# Designing a minibinder against a bacterial hemerythrin domain

The target is a bacterial hemerythrin domain-containing protein, and the sequence used may be just one domain of it.

Target sequence: MSLLREAPGFDDPVGLLAACHGRIEDQCAMLVRLPAHLQANGPDEAARRAGERALRYFETAGRHHHTDEDEDLFPLLLRRAGIAGESALARLIGELGVQHLELERLWLGLRPLLERIREGDVVAPDDLPVEAFAHVYRRHMSREDEQVLPYARRVLSEDERRVLGECMARRREAVPGGAPRSPRG

The site is a mostly helical surface running from target Arg63 to Leu108, with a short loop at Gly85 and Glu86. It mixes nonpolar residues such as Leu78, Val98 and Leu101 with charged ones such as Asp70, Glu71 and Arg91. The binder has 66 residues and meets this surface with two helices.

Starting design: MTFEEIFELYKQFREAKKAYYKKLKEGDDEEGEEEAKAFMRVFLKFLKALLDYERDQAEKEKKKKQ

Predicted complex (target, then binder):
């Protein structure tokens, strides 16, 4: 995994969001390999653990990540982009918000299949839409990593970063899972 | 249109998104379709307002250079 000099905390909320993208990529890589694994081995212990890990991650930390962006980060950046005349970035923020719903739709289609795999049930490998899920997520994260998070690092004030971090922390206090490390599970 | 009005459209878009998200989690495809249409309608209003704002700012800049 990444060898960041130190793991980001809520005092570095943009760093936290970037680190979440690394964890999402780890999940996507695992999921993309799952159909070939099922074809070769069936729903063995490794497949069941893969299903369990993805379910745990996307039902908690993955949703917190999108909520952090939708409720806290994107409104701040939209206002900044509007003041600066950065209409392309403002449009991108809107598009990324739409993509959060597309990703949820894809997840809800994938979730019941992973639940069956976790229980050791047979699921036809071709029924798993993991490539579409990973493709959409990777493009989504790439746009955020390349355009949105660097902009946030440049324009957010110390006070805005502190408030953002506080919102992110409060969200995790209200829902089990705590800090942006592995969920309790 | 002012940027504050565009920001209000963004807030409306965000609320419509939450309504659609709730329907997706409930699995109600027929009512989810109506929420999806409403949410996209607000998103398109937001995009149009941004494009109109950008055009108006560009025209102001051209007049300053003349």
């Amino acid at each position: 995994m990444s060898l960041l000099r130190e793991a980001p905390g809520f005092d570095d909320p943009v760093g936290l969001l970037a680190a979440c993208h690394g964890r999402i990529e780890d999940q996507c890589a695992m999921l993309v390999r799952l159909p070939a694994h099922l074809q070769a081995n069936g729903p063995d212990e490794a497949a069941r653990r893969a299903g369990e890990r993805a379910l745990r991650y996307f039902e908690t930390a993955g949703r917190h990540h999108h909520t952090d962006e939708d409720e806290d980060l994107f409104p701040l950046l939209l206002r900044r982009a509007g003041i600066a005349g950065e209409s392309a970035l403002a449009r991108l923020i809107g598009e990324l918000g739409v993509q959060h719903l597309e990703l949820e739709r894809l997840w809800l289609g994938l979730r019941p299949l992973l639940e069956r795999i976790r229980e050791g049930d047979v699921v036809a490998p071709d029924d798993l839409p993991v490539e579409a899920f990973a493709h959409v997520y990777r493009r989504h994260m790439s746009r955020e990593d390349e355009q949105v998070l660097p902009y946030a690092r440049r324009v957010l004030s110390e006070d805005e970063r502190r408030v953002l971090g506080e919102c992110m922390a409060r969200r995790r206090e209200a829902v089990p899972g705590g800090a942006p490390r592995s969920p309790r599970g | 249109m002012t940027f504050e009005e565009i920001f209000e459209l963004y807030k409306q878009f965000r609320e419509a998104k939450k309504a659609y998200y709730k329907k997706l989690k409930e699995g109600d495809d027929e009512e989810g379709e109506e929420e999806a249409k409403a949410f996209m309608r607000v998103f398109l209003k937001f995009l149009k307002a941004l494009l109109d704002y950008e055009r108006d700012q560009a025209e102001k800049e051209k007049k300053k250079k003349q």

All structures and outcomes here come from prediction, and none has been checked by experiment. Each mutant is made from, and compared with, the best design so far, called the incumbent.

## Along binder helix 1

The first mutant changes binder Phe7 to Val and Lys17 to Leu, and it is far inferior by the score. In the starting design, Phe7 lies against target Pro75, Leu78 and Arg79. Lys17 forms a salt bridge with target Asp70, donates a hydrogen bond to the backbone of Gly97, and touches Leu101. Valine has much less reach than phenylalanine, and leucine can make neither polar bond. The mutant has no reliably predicted placement on the target, and the loss cannot be assigned to either mutation alone.

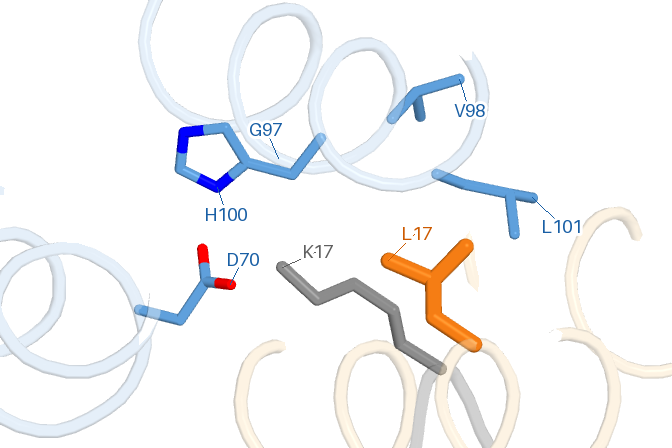
Binder Lys17 to Leu, with the old side chain in gray, the new one in orange, and target Asp70, Gly97, Val98, His100 and Leu101 in blue. Only one of the repeated predictions is pictured each time, with dashes for its possible hydrogen bonds; the text follows the consensus of the predictions, so the two can differ.

Changing binder Phe7 to Leu by itself leaves the score about level. Leucine gives up target Pro75 but still reaches Leu78 and Arg79, so a fairly large aliphatic side chain appears able to stand in for the ring. The incumbent keeps Phe7.

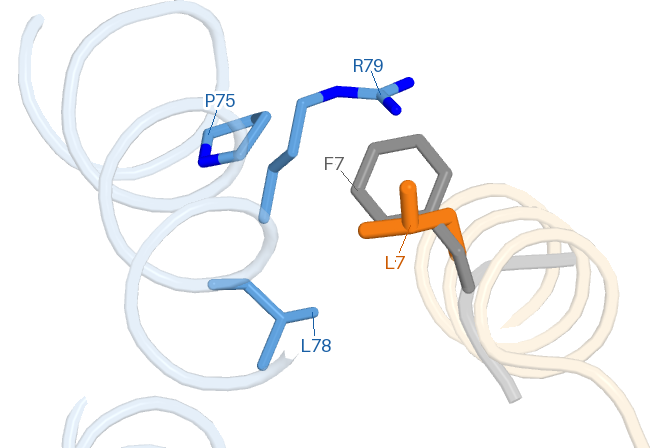
Binder Phe7 to Leu, with target Pro75, Leu78 and Arg79.

Binder Phe3 to Met gives a far inferior score. Phe3 rests on target Leu78 and Gly82, whereas with methionine the binder can no longer be positioned with confidence. Glycine leaves the helix backbone exposed, and a flat ring may cover such a surface better than a flexible chain does. The mutation is dropped.

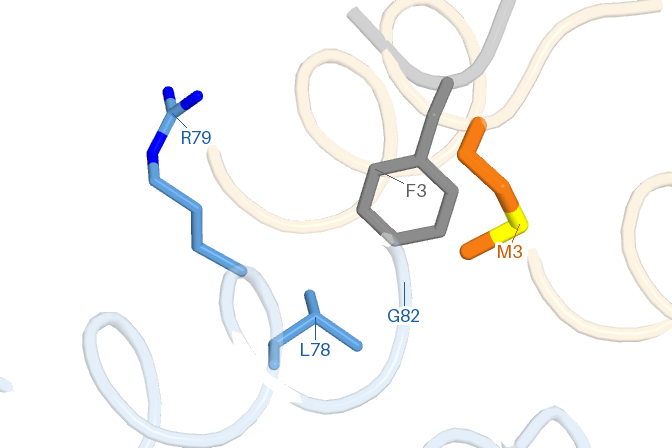
Binder Phe3 to Met, with target Leu78, Arg79 and Gly82.

With binder Tyr21 changed to Leu, the mutant is superior by the score. Tyrosine hydrogen-bonds to target Arg63 and touches Leu101 and Glu104; leucine loses the bond and keeps the other contacts. On the second helix, binder Glu54 gains a hydrogen bond to target Ser87. The smaller side chain may let the whole binder settle a little differently, and the bond to Arg63 seems dispensable. Leu21 enters the incumbent.

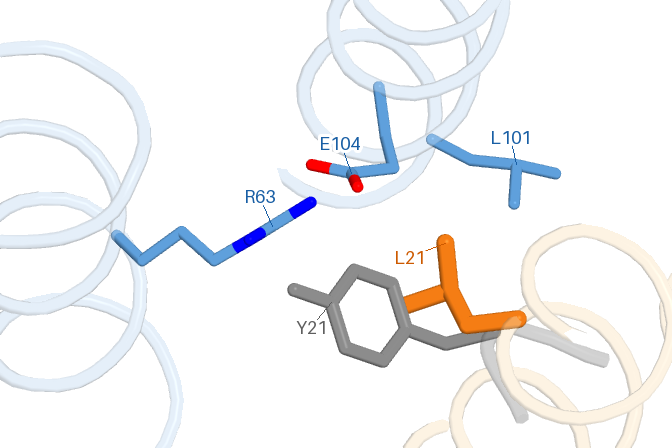
Binder Tyr21 to Leu, with target Arg63, Leu101 and Glu104.

Next, binder Phe7 to Met is paired with Lys17 to Leu, and the result is far inferior. Met7 keeps target Pro75 and Leu78 but loses Arg79. Leu17 still touches target Leu101, without the bonds to Asp70 and Gly97. Elsewhere, binder Phe39 leaves target Val98, and binder Glu54 loses its hydrogen bond to Ser87. Both mutants carrying Leu17 fare badly, while position 7 accepts at least leucine, which casts suspicion on the loss of the lysine. That remains an inference, since Lys17 is never changed alone. Neither mutation is kept.

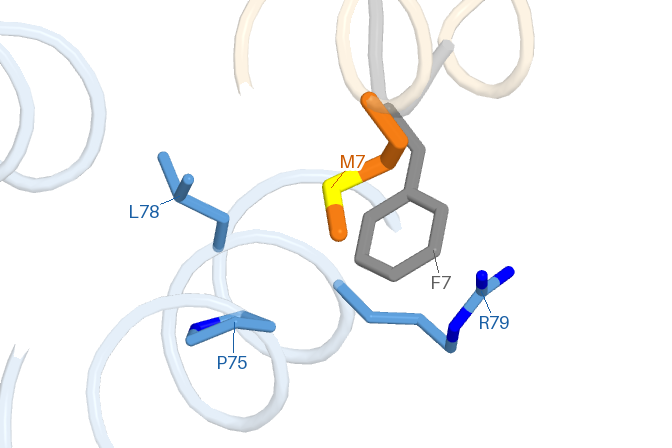
Binder Phe7 to Met, with target Pro75, Leu78 and Arg79.

Combining binder Phe3 to Met with Leu24 to Pro also scores far below the incumbent. The mutations remove a ring that lies on target Leu78, Arg79 and Gly82 and a leucine that meets Arg105, and no dependable complex is predicted. Proline lacks the backbone NH that a helix uses for hydrogen bonding, so it may distort helix 1. However, Met3 alone causes a large drop in the starting design, so the proline's share is unknown. Both are discarded.

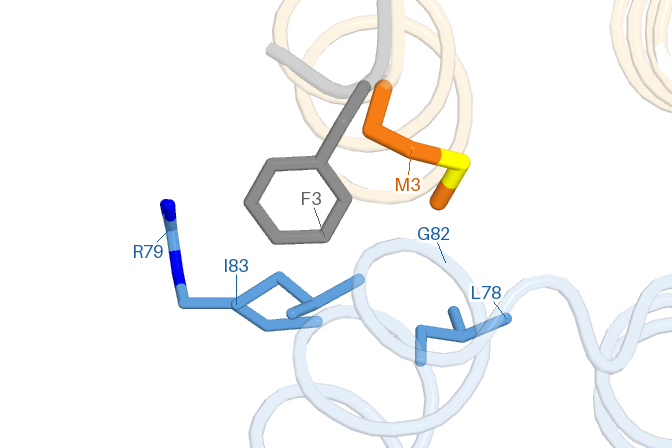
Binder Phe3 to Met, with target Leu78, Arg79, Gly82 and Ile83.

## The two ends of the site

The mutant with binder Glu54 changed to Asn is far inferior by the score. Glutamate forms a salt bridge with target Arg91 and a hydrogen bond with Ser87. Asparagine, shorter and neutral, makes neither and merely touches Ser87. This single mutation suggests that charge and reach matter at this spot on helix 2, and Glu54 stays.

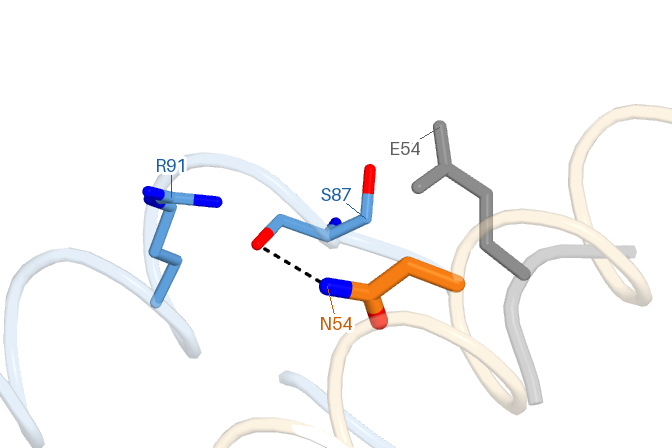
Binder Glu54 to Asn, with target Ser87 and Arg91.

At the opposite end, binder Leu24 to Met makes no appreciable difference to the score. Leucine touches only target Arg105, while the longer methionine also reaches Leu101, Glu104 and Leu108. The wider contact brings no advantage, perhaps because a flexible chain gains little at the rim of an interface. Leu24 is retained.

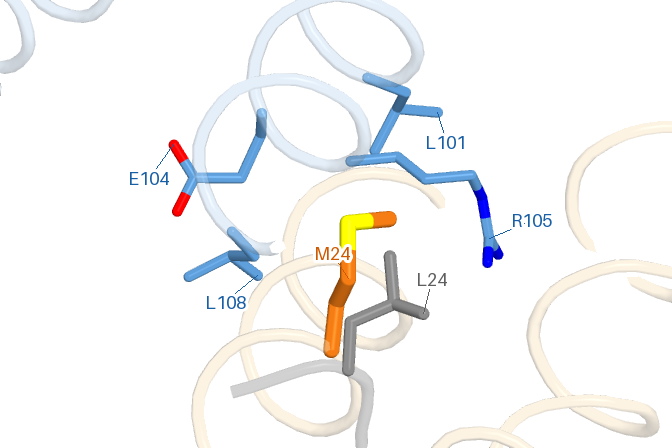
Binder Leu24 to Met, with target Leu101, Glu104, Arg105 and Leu108.

Binder Phe3 to Tyr scores about the same as the incumbent. The ring stays on target Leu78 and Gly82, loses Arg79, and uses its hydroxyl to hydrogen-bond to the Leu78 backbone. Set beside the methionine result, this suggests that the aromatic ring matters more than the added polar bond. Phe3 remains in place.

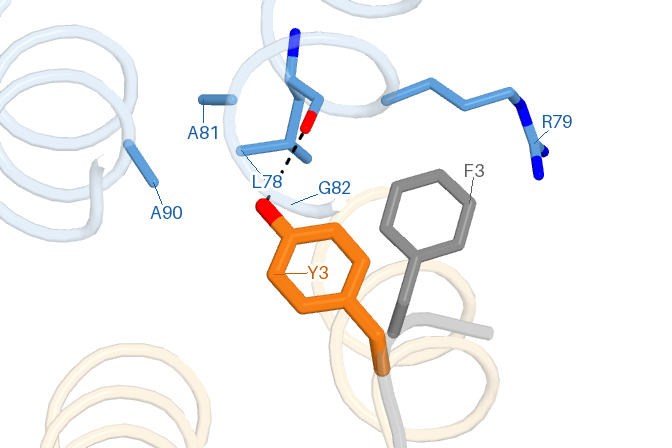
Binder Phe3 to Tyr, with target Leu78, Arg79, Ala81, Gly82 and Ala90.

## The charged edge and the nonpolar face

A mutant carrying binder Lys25 to Arg and Phe43 to Tyr is superior by the score. Lys25 sits close to target Arg63, a like charge. Arginine keeps that awkward neighbor, but now lies against it and reaches Glu104 to form a salt bridge. Tyr43 holds the phenylalanine's contacts with target Gly94 and Val98 and loses the one with Glu95. The new salt bridge is a plausible source of the gain, though neither mutation is tested alone. Both join the incumbent.

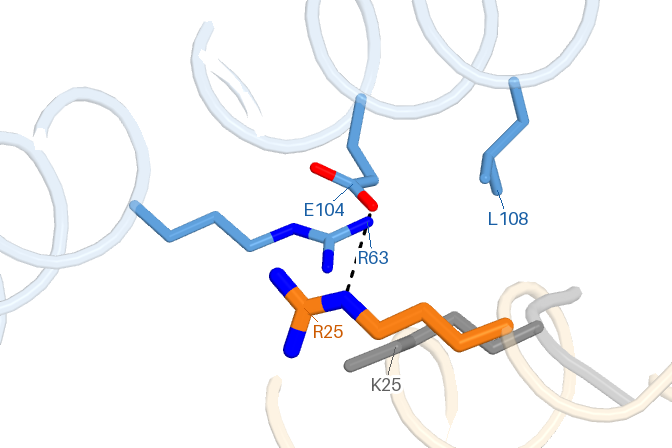
Binder Lys25 to Arg, with target Arg63, Glu104 and Leu108.

Changing binder Leu50 to Phe yields a far inferior mutant. Leucine sits against target Ala90 and Arg91. The ring keeps both and adds Ser87, but binder Tyr10 loses touch with target Ile93. The bulkier side chain may prop the binder away from the target helix, disturbing the fit nearby. It is not carried forward.

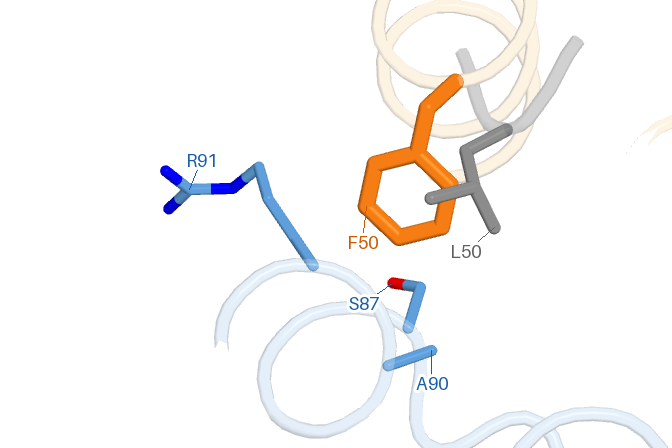
Binder Leu50 to Phe, with target Ser87, Ala90 and Arg91.

Binder Tyr10 to Trp together with Tyr53 to Arg is inferior by the score. In the incumbent, Tyr10 hydrogen-bonds to the backbone of target Asp70 and nestles among Pro75, Leu78 and Ile93. Tryptophan loses that bond and trades Pro75 for Phe74, while binder Lys18 loses its close packing with target Glu71. Position 53 only grazes target Gly82 as either residue. The contacts point toward position 10 as the cause, but the paired mutations leave this unproven. Both tyrosines stay.

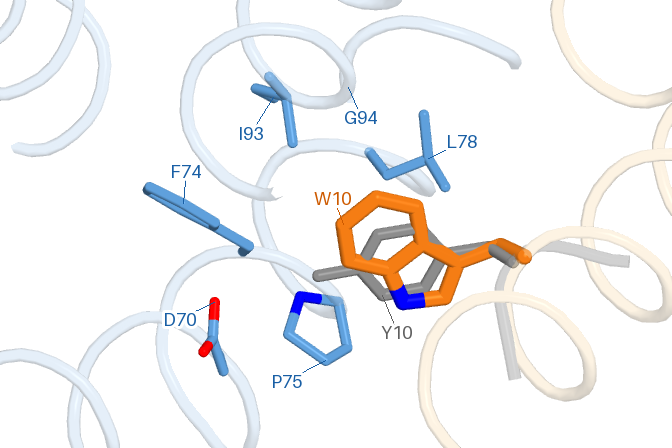
Binder Tyr10 to Trp, with target Asp70, Phe74, Pro75, Leu78, Ile93 and Gly94.

Binder Leu50 to Ile proves superior by the score. Isoleucine touches the same target residues, Ala90 and Arg91, so its own contacts do not explain the gain. The differences appear on helix 1, where binder Phe3 leaves target Leu78 and picks up Gly85 and Ser87, and binder Phe13 gains target Gly94. Isoleucine has the volume of leucine but branches nearer the backbone, which may let the binder seat more snugly. Together with the phenylalanine result, this suggests a position sensitive to both size and shape. The incumbent takes Ile50.

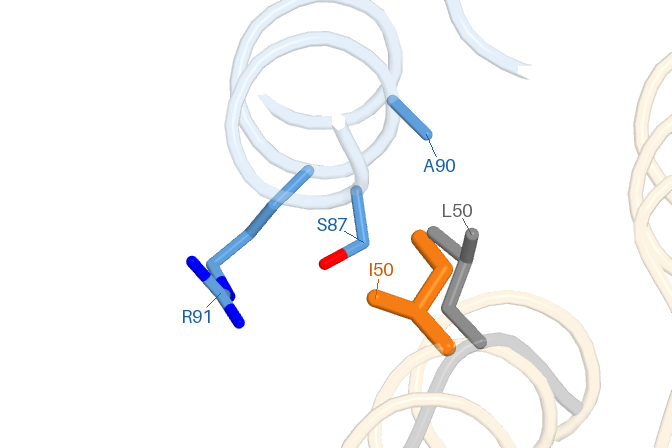
Binder Leu50 to Ile, with target Ser87, Ala90 and Arg91.

## The helix 1 rings and the periphery

Changing both binder Phe3 and Phe13 to Trp leaves the score essentially unchanged. Trp3 keeps target Ala81, Gly82, Ser87 and Ala90, loses the loop residues Gly85 and Glu86, and hydrogen-bonds to the Leu78 backbone. Trp13 covers target Gly94, Gly97 and Val98, as phenylalanine does. Elsewhere, binder Arg14 gains a hydrogen bond to the backbone of target Glu71, binder Leu24 reaches target Leu101, and binder Phe46 loses target Gly94. These shallow patches appear to tolerate the larger rings, although opposing effects could be canceling. Both phenylalanines are kept.

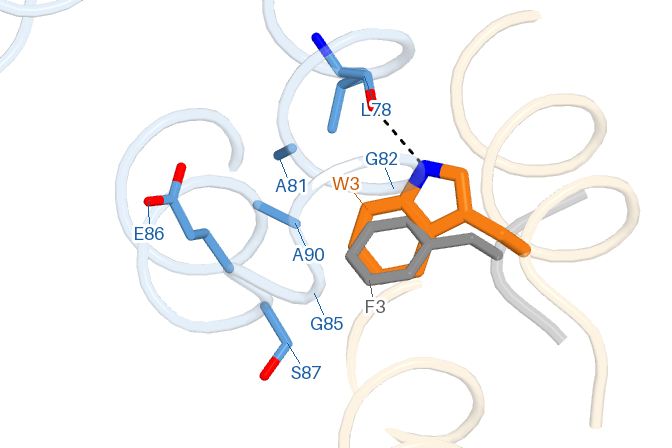
Binder Phe3 to Trp, with target Leu78, Ala81, Gly82, Gly85, Glu86, Ser87 and Ala90.

Binder Glu59 to Arg is on a par with the incumbent. Neither side chain makes a lasting contact with the target, which probably explains why even a charge reversal has little effect. Glu59 stays.

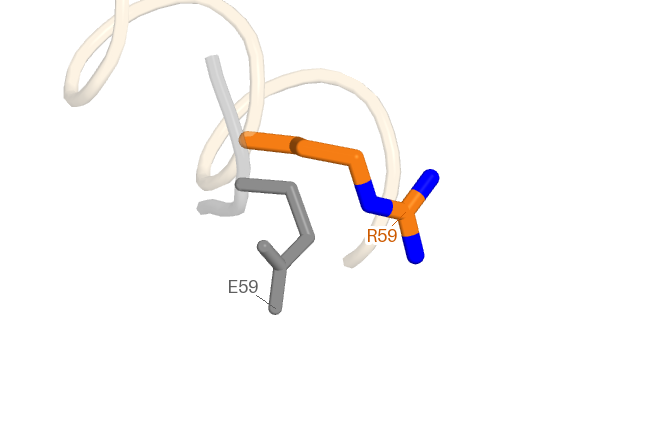
Binder Glu59 to Arg, with no target residue near enough to be drawn.

## The assembled interface

The best design overall carries Tyr21 to Leu, Lys25 to Arg, Phe43 to Tyr and Leu50 to Ile. It is far superior to the starting design by the score, and its interface is predicted with confidence.

Final design: MTFEEIFELYKQFREAKKAYLKKLREGDDEEGEEEAKAFMRVYLKFLKAILDYERDQAEKEKKKKQ

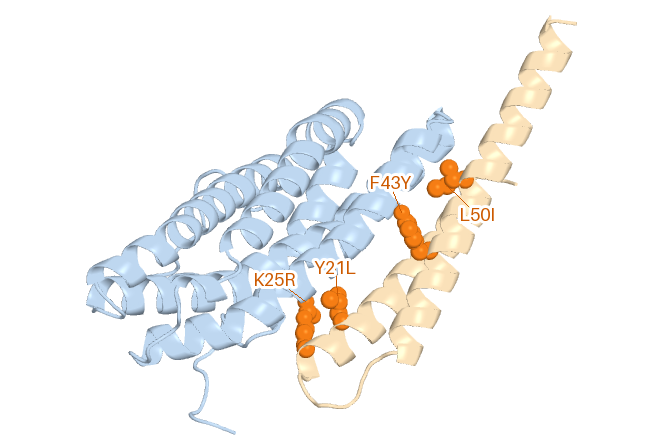
The whole final complex, with the target in pale blue, the binder in pale orange, and the side chains that differ from the start as orange spheres.

## What this target wants from a binder

The predictions favor flat rings over the target's glycine- and alanine-rich patches. Binder position 3, by target Ala81 and Gly82, accepts Phe or Tyr, and Trp when paired with Trp13. Binder Phe13 and Tyr43 cover the stretch from target Gly94 to Val98. Position 7 takes Phe or Leu against target Leu78. Medium aliphatic side chains are favored at two positions: Leu21 against target Leu101, and Ile50 against target Ala90 and Arg91.

Around this nonpolar core, the predictions favor complementary polar groups. The clearest case is binder Glu54, paired with target Arg91 and Ser87. Binder Lys17 and Tyr10 at target Asp70, and binder Arg25 at target Glu104, are supported only by double mutants. Binder Arg14 and Lys18 pair with target Glu71 in the models but are never varied.

The predictions argue against Met at binder position 3, Phe at 50 and Asn at 54, and less certainly against Leu at 17 and Trp at 10. Proline within helix 1 is best avoided on general grounds. Extra contacts alone, as with Met24, need not improve predicted binding; preserving the salt bridges and matching side-chain shape to the surface appear to count for more.